The target is a bacterial polyketide cyclase/dehydrase, possibly a single domain of it: MNAAEQATNLELTSKIATVVNLFKSEFPDARSDLKPWTNDPDTRELVDPDSIDIGFHFPGVSRSLQSRSILVQIRFHEDPLNGDRACIGVEAAGFDHRGKQWRLSTVENWSFVGAVQPSPEVGEKLKSFCREIIRVFNQPTAPE

The starting design is a 68-residue minibinder: MSEFEKEEIREFNEIVQGMKSKEEIENYLEPFVELAEHAEEEDEDDEEDKRLYKLLKKMVKEIEKRLQ

Predicted complex (target, then binder):
């Protein structure tokens, strides 16, 4: 679901902002999009209600990323007993005018799948970014 | 305000205080501004959304005053 809709408290807001700033530190030409999904019938079927979804858009096709837009999806498992969410993985997908070009999933062997993929160097930066997201969302709340 | 919220605000202000340029601070604030704008667009009858909007707006406004 759109990150803007999932940011229901200051803790979640701050974690989402941290993710945005981590990505922009590596890819400073990117602009974040906290509402990558439109609210129409066909789009709603594709949206995971248990995810935090963030878009990143470049002014043109990034040759290093082989995409103009990137969708980052942070996957959670809701604990049915207390409603807390644990981060179970991160997925990233690259898009251009032809559609989806590649996908990276931390729950599917951390490999890139797709016809056109980022360079090995940039791919490692994306994997490092996904590791930092997992760390951000699985940090314990400070005991106070 | 909760102790967790006080700690989050303190960390936010420390992060901004360590930044060296107006551009760096503006880039850091961008997601907070976007999320505050979203909270403002939601149903204003929800007390938690109103509280979050006010909190985010105050955090950003304090920093924006320093940039002028």
């Amino acid at each position: 679901m759109n990150a803007a809709e999932q940011a229901t408290n200051l803790e979640l807001t701050s974690k989402i902002a941290t993710v945005v700033n981590l990505f922009k530190s590596e890819f400073p030409d990117a602009r974040s999009d906290l509402k990558p999904w439109t609210n129409d019938p066909d789009t709603r079927e594709l949206v995971d209600p248990d995810s935090i979804d963030i878009g990143f858009h470049f002014p043109g096709v990034s040759r290093s990323l082989q995409s103009r837009s990137i969708l980052v999806q942070i996957r959670f498992h809701e604990d049915p007993l207390n409603g807390d969410r644990a981060c179970i993985g991160v997925e990233a997908a690259g898009f251009d005018h032809r559609g989806k070009q590649w996908r990276l999933s931390t729950v599917e062997n951390w490999s890139f799948v797709g016809a056109v993929q980022p360079s090995p160097e940039v791919g490692e930066k994306l994997k490092s970014f996904c590791r930092e997201i997992i760390r951000v969302f699985n940090q314990p709340t400070a005991p106070e | 305000m909760s102790e967790f919220e006080k700690e989050e605000i303190r960390e936010f202000n420390e992060i901004v205080q360590g930044m060296k340029s107006k551009e760096e601070i503006e880039n850091y604030l961008e997601p907070f501004v976007e999320l505050a704008e979203h909270a403002e667009e939601e149903d204003e009858d929800d007390e938690e959304d109103k509280r979050l909007y006010k909190l985010l707006k105050k955090m950003v406004k304090e920093i924006e005053k320093r940039l002028q």

The site centers on the target's helical stretch from Leu10 to Lys24, flanked by Ala4, Thr8, Leu34, Lys35 and the tail around Thr141. All three binder helices reach it. Structures and effects on binding alike are computed, not measured. Each mutant carries replacements in the template, the best binder so far, which changes only when a mutant improves on it.

## Mutant 1

In terms of predicted binding, p.Glu7Arg is neither a gain nor a loss. Binder Glu7, in helix 1, has no stable partner, and the longer arginine only grazes target Pro143.

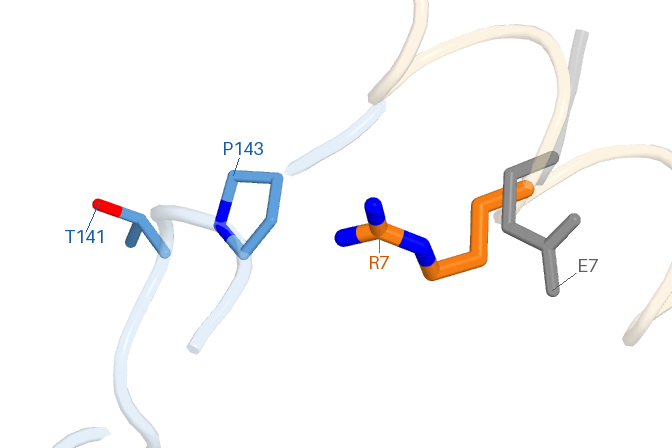
p.Glu7Arg near target Thr141 and Pro143, with the old side chain gray, the new one orange and target residues blue. Only one of the repeated predictions is pictured each time, with dashes for its possible hydrogen bonds; the text follows the consensus of the predictions, so the two can differ.

## Mutant 2

What p.Pro31Thr does in the model is reduce binding. In helix 2, the proline ring rests against target Ala17 and Val20, while threonine keeps only Ala17. Contacts shift elsewhere too, growing at target Asn21 but thinning at Leu10 and Lys24. The nonpolar ring seems the better fit.

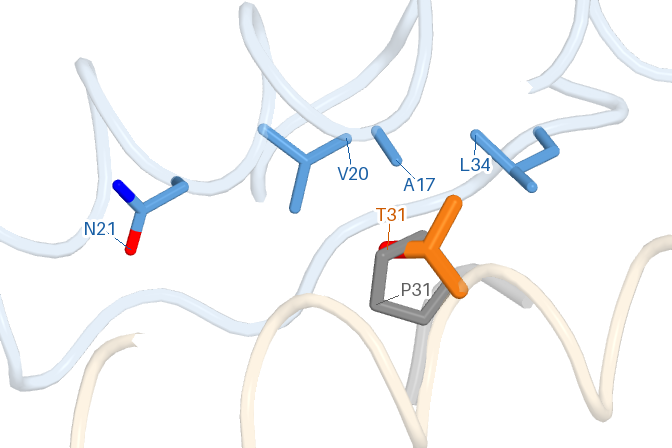
p.Pro31Thr with target Ala17, Val20, Asn21 and Leu34.

## Mutant 3

Relative to the template, p.Glu5Asp, p.Phe32Leu and p.Ile63Ala make the predicted interaction far weaker, with no reliable binding arrangement. Binder Glu5 touches target Leu10, and binder Phe32 covers target Thr13, Ser14 and Ala17; binder Ile63 has no lasting contact. Leucine may be too small to stand in for the ring, but no replacement is isolated.

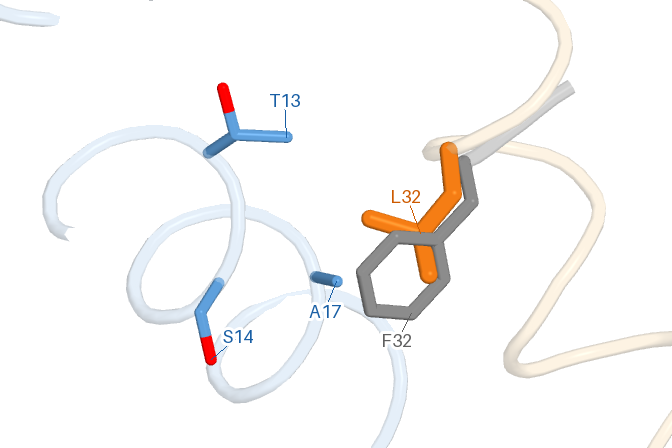
p.Phe32Leu with target Thr13, Ser14 and Ala17.

## Mutant 4

Together, p.Tyr28His, p.Glu34Asp and p.Leu56Phe are expected to leave the binder holding much less tightly. Its placement becomes uncertain. The original residues meet target Asn21, Leu34 and Thr13, respectively, so shortening two side chains and enlarging the third may spoil several fits at once.

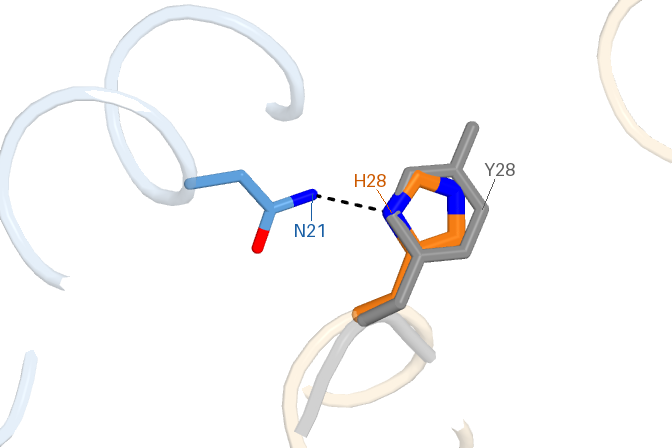
p.Tyr28His with target Asn21.

## Mutant 5

Incorporating p.Glu5Phe and p.Glu34Val sharply reduces predicted affinity, and no dependable complex emerges. Binder Glu34 sits near the like charge of target Asp33, but also hydrogen-bonds to the backbone of target Leu34. Valine removes the repulsion and that bonding ability alike, while phenylalanine may crowd target Leu10.

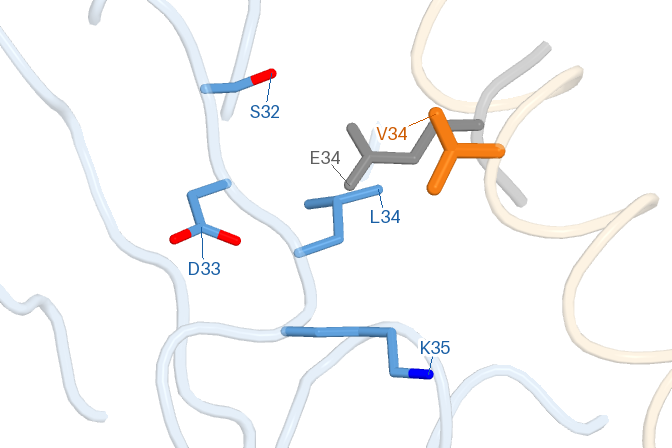
p.Glu34Val with target Ser32, Asp33, Leu34 and Lys35.

## Mutant 6

With p.Glu5Val, p.Glu8Val and p.Glu30Tyr, computed binding worsens greatly, and the binder finds no settled position. Binder Glu5 and Glu8 both touch target Leu10. Valine cannot reproduce the hydrogen bond from Glu8 to target Ser14, nor tyrosine the salt bridge from binder Glu30 to target Lys24. Either loss could matter.

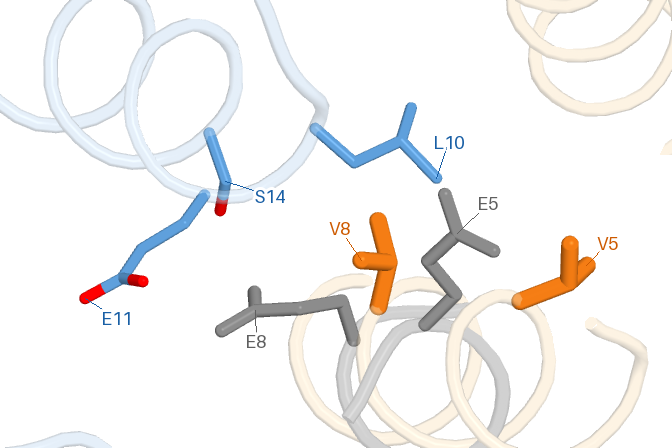
p.Glu8Val and p.Glu5Val with target Leu10, Glu11 and Ser14.

## Mutant 7

For predicted binding, p.Glu41Phe with p.Met59Leu is a large step backward, leaving the docking unresolved. Phenylalanine cannot keep binder Glu41's salt bridge to target Lys35, and branched leucine may meet target Leu10 less comfortably than the flexible Met59 of helix 3.

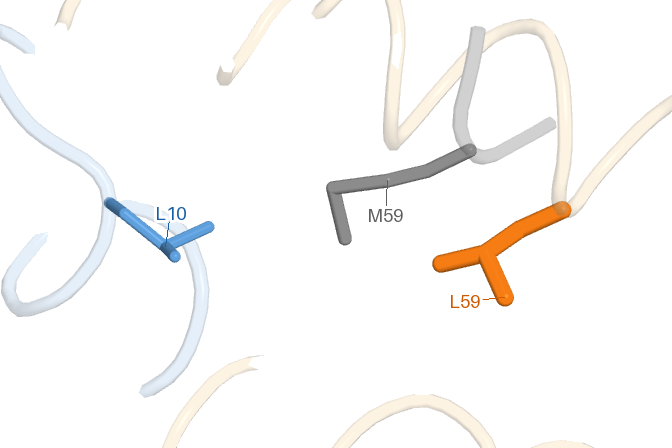
p.Met59Leu with target Leu10.

## Mutant 8

What p.Leu55Gln does is drastically reduce modelled binding. Binder Leu55, in helix 3, lies against target Leu10, and with glutamine there the complex cannot be placed reliably. Burying a polar amide in this hydrophobic contact is probably costly.

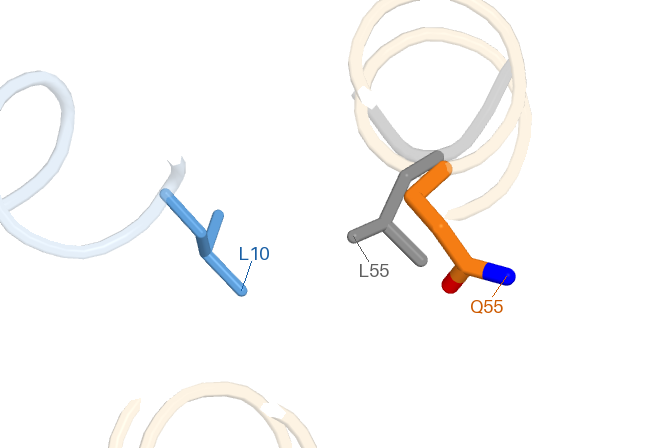
p.Leu55Gln with target Leu10.

## Mutant 9

Relative to the template, p.Ile15Lys and p.Lys54Asn make the predicted interaction weaker. Neither position holds a target contact before or after, so any effect appears indirect. Helix 1 gains some contacts, while binder Asn27 loses its backbone hydrogen bond to target Lys24 and binder Tyr28 its packing against target Asn21.

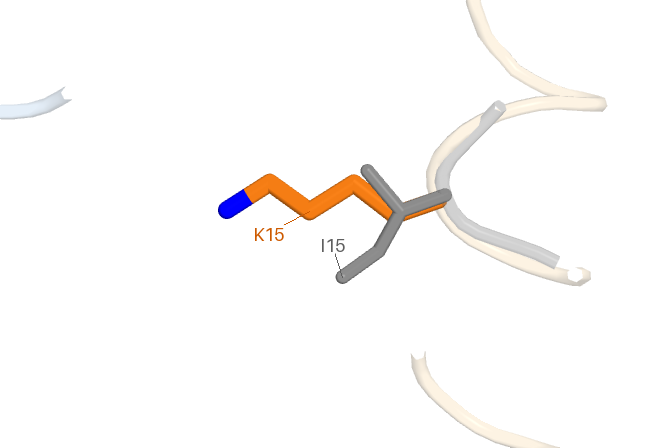
p.Ile15Lys, with no target residue close enough to draw.

## Mutant 10

p.Leu52Val is expected to leave the binder much less tightly bound, without a trustworthy orientation. Binder Leu52 reaches from helix 3 to the target loop at Thr8 and Asn9. Valine is still hydrophobic, but it is shorter and less suited to a helix, which may explain the loss.

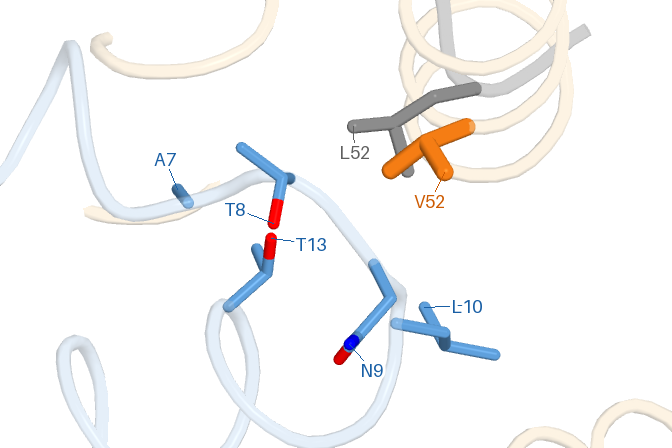
p.Leu52Val with target Ala7, Thr8, Asn9, Leu10 and Thr13.

## Mutant 11

Incorporating p.Phe4Ala, p.Glu7Arg and p.Glu14Arg boosts predicted affinity, and this mutant becomes the template. Binder Ala4 gives up the ring's contact with target Thr141, Arg7 brushes target Ala142 to Glu144, and Arg14 has no stable partner. A less negative helix 1 may suit the target's acidic end, although p.Glu7Arg alone is neutral and the contacts offer little explanation.

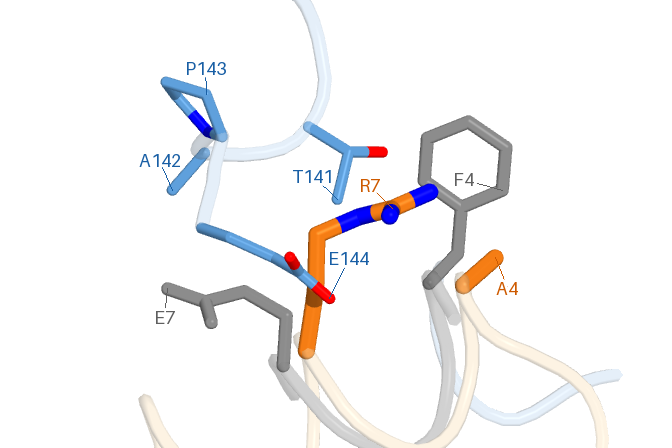
p.Glu7Arg and p.Phe4Ala with target Thr141, Ala142, Pro143 and Glu144.

## Mutant 12

With p.Tyr28Trp, p.Leu35Val and p.Met59Leu, computed binding deteriorates severely, and no convincing complex forms. Binder Leu35 nestles among target Ala4, Ala7, Thr13 and Leu34, where valine may leave a gap. The replacements facing target Asn21 and Leu10 could also contribute.

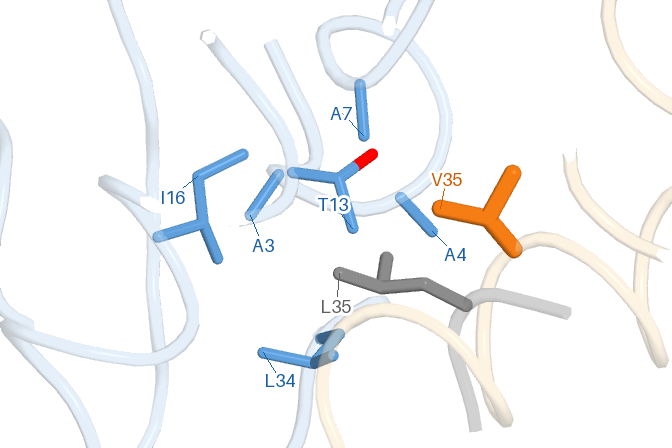
p.Leu35Val laid onto the template's pose, with target Ala3, Ala4, Ala7, Thr13, Ile16 and Leu34.

## Mutant 13

In terms of predicted binding, p.Glu11Arg with p.Asp49Met is an improvement, and both are carried forward. Binder position 11 stays out of steady contact, while Met49 reaches target Thr8, which the aspartate does not. Extra nonpolar contact and reduced negative charge are both plausible causes.

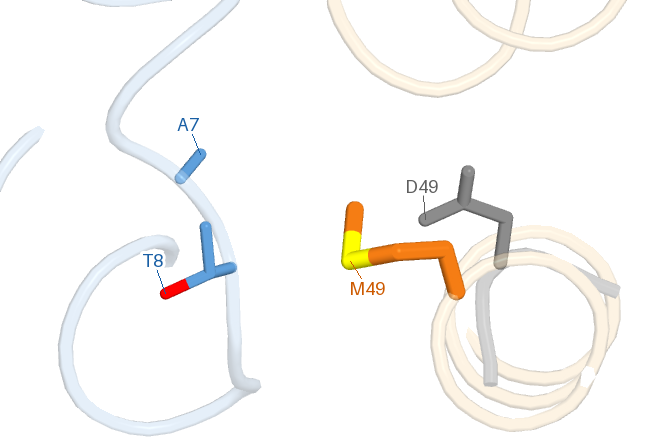
p.Asp49Met with target Ala7 and Thr8.

## Mutant 14

What p.Glu5Asp does is leave modelled binding about as it was, so the template keeps glutamate. The shorter side chain only skims target Leu10, suggesting that this contact contributes little and that mutant 3 suffers from its other replacements.

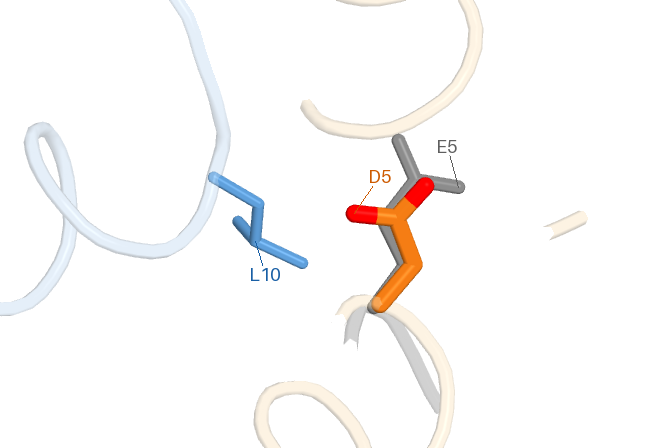
p.Glu5Asp with target Leu10.

## Mutant 15

Relative to the template, p.Arg11Gln makes the predicted interaction stronger and is retained. Unlike arginine, the shorter, neutral glutamine settles against target Thr141. Binder Glu8 also gains a hydrogen bond to that threonine. A better hold on the tail apparently outweighs the contact lost between binder Phe32 and target Thr13.

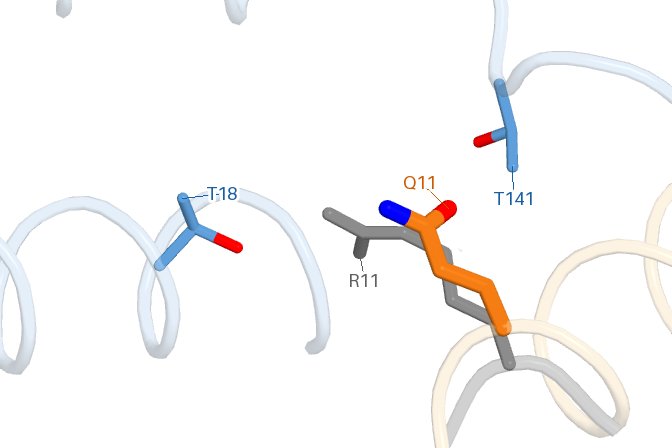
p.Arg11Gln with target Thr18 and Thr141.

## Mutant 16

Together, p.Gln11Arg and p.Phe12Glu are expected to leave the binder far less tightly bound. It docks differently: binder Arg11 forms a salt bridge with target Glu11, and binder Glu12 meets target Asn9 and Leu10. Since mutant 13 tolerates Arg11, suspicion falls on losing Phe12, which has no steady target contact but may support the binder's fold.

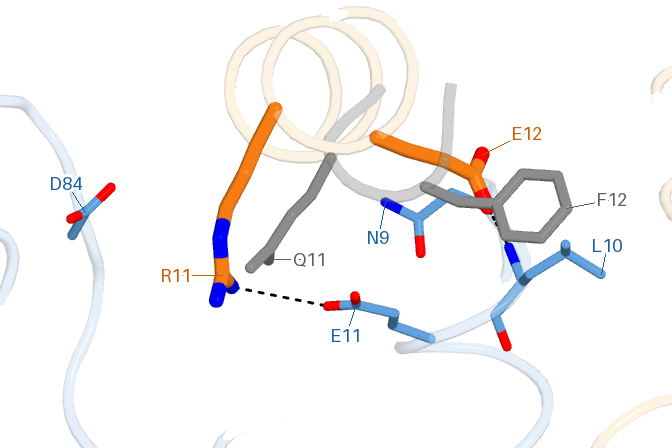
p.Gln11Arg and p.Phe12Glu, with the old binder laid onto the new pose, near target Asn9, Leu10, Glu11 and Asp84.

## Mutant 17

Incorporating p.Phe12Glu and p.Phe32Leu greatly reduces predicted affinity, leaving the binder's position in doubt. Binder Phe32 covers target Ser14 and Ala17, and leucine offers less surface. Both replacements appear in earlier poorly performing mutants, so their shares cannot be separated.

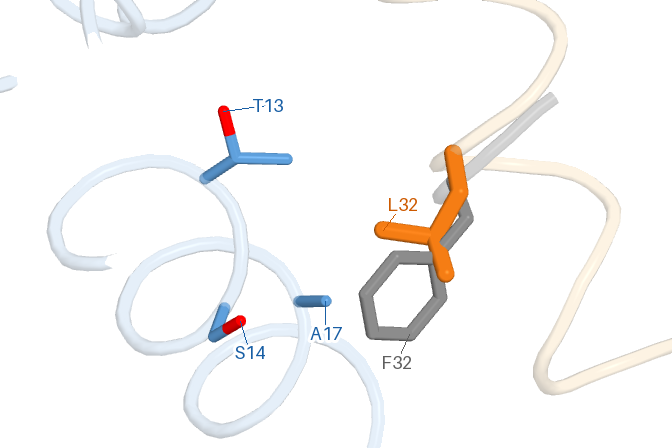
p.Phe32Leu laid onto the template's pose, with target Thr13, Ser14 and Ala17.

## Mutant 18

With p.His38Asn and p.Glu41Asp, computed binding worsens. Binder His38 hydrogen-bonds to target Lys35 and the backbone of target Ala4, whereas asparagine merely touches Ala4. Binder Asp41 loses glutamate's faint contact with Lys35. The smaller side chains appear to fall short.

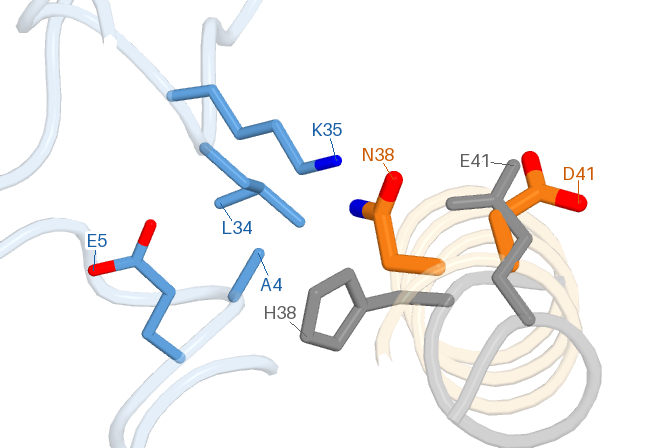
p.His38Asn and p.Glu41Asp with target Ala4, Glu5, Leu34 and Lys35.

## Mutant 19

For predicted binding, p.Glu5Ala, p.Leu52Ile and p.Leu55Glu are a major step backward, yielding no credible arrangement. All three original residues touch target Leu10. A charge at binder position 55 and altered branching at 52 are plausible causes, consistent with mutants 8 and 10.

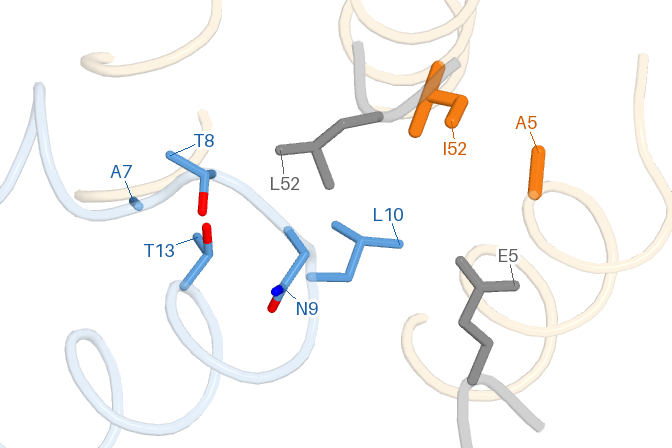
p.Leu52Ile and p.Glu5Ala with target Ala7, Thr8, Asn9, Leu10 and Thr13.

## What the target wants

The best design is mutant 15, predicted to bind far better than the start, with a confidently modelled interface. It carries p.Phe4Ala, p.Glu7Arg, p.Glu11Gln, p.Glu14Arg and p.Asp49Met: MSEAEKREIRQFNRIVQGMKSKEEIENYLEPFVELAEHAEEEDEDDEEMKRLYKLLKKMVKEIEKRLQ

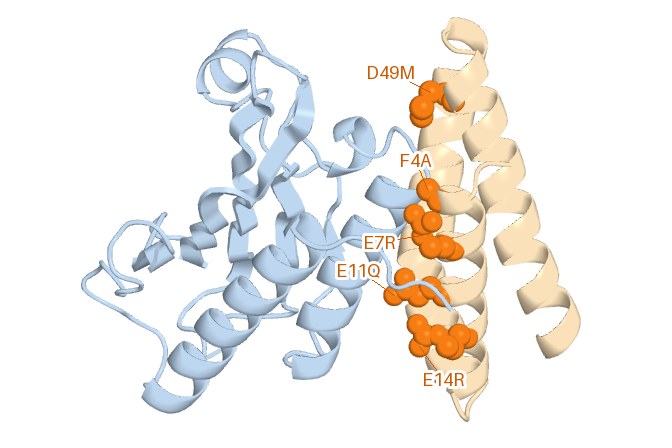
The final complex, with the target pale blue, the binder pale orange and side chains that differ from the start as orange spheres.

The predictions favor a hydrophobic face against the target's Thr8 to Val20 stretch. Single replacements support binder Leu52 by target Thr8 and Asn9, Leu55 on target Leu10, and Pro31 over target Ala17 and Val20. Binder Phe32, Leu35, Leu56, Met59 and the added Met49 extend this face, though none is tested alone.

At the edges, the models favor polar partners: binder His38 for target Ala4 and Lys35, Glu30 for target Lys24, and Glu8 for target Ser14 and Thr141. Binder position 11 does better with glutamine than arginine, and binder Arg10 pairs with target Glu144. The predictions argue against polar side chains at binder position 55, smaller or β-branched ones in the hydrophobic face, and a charge in place of binder Phe12.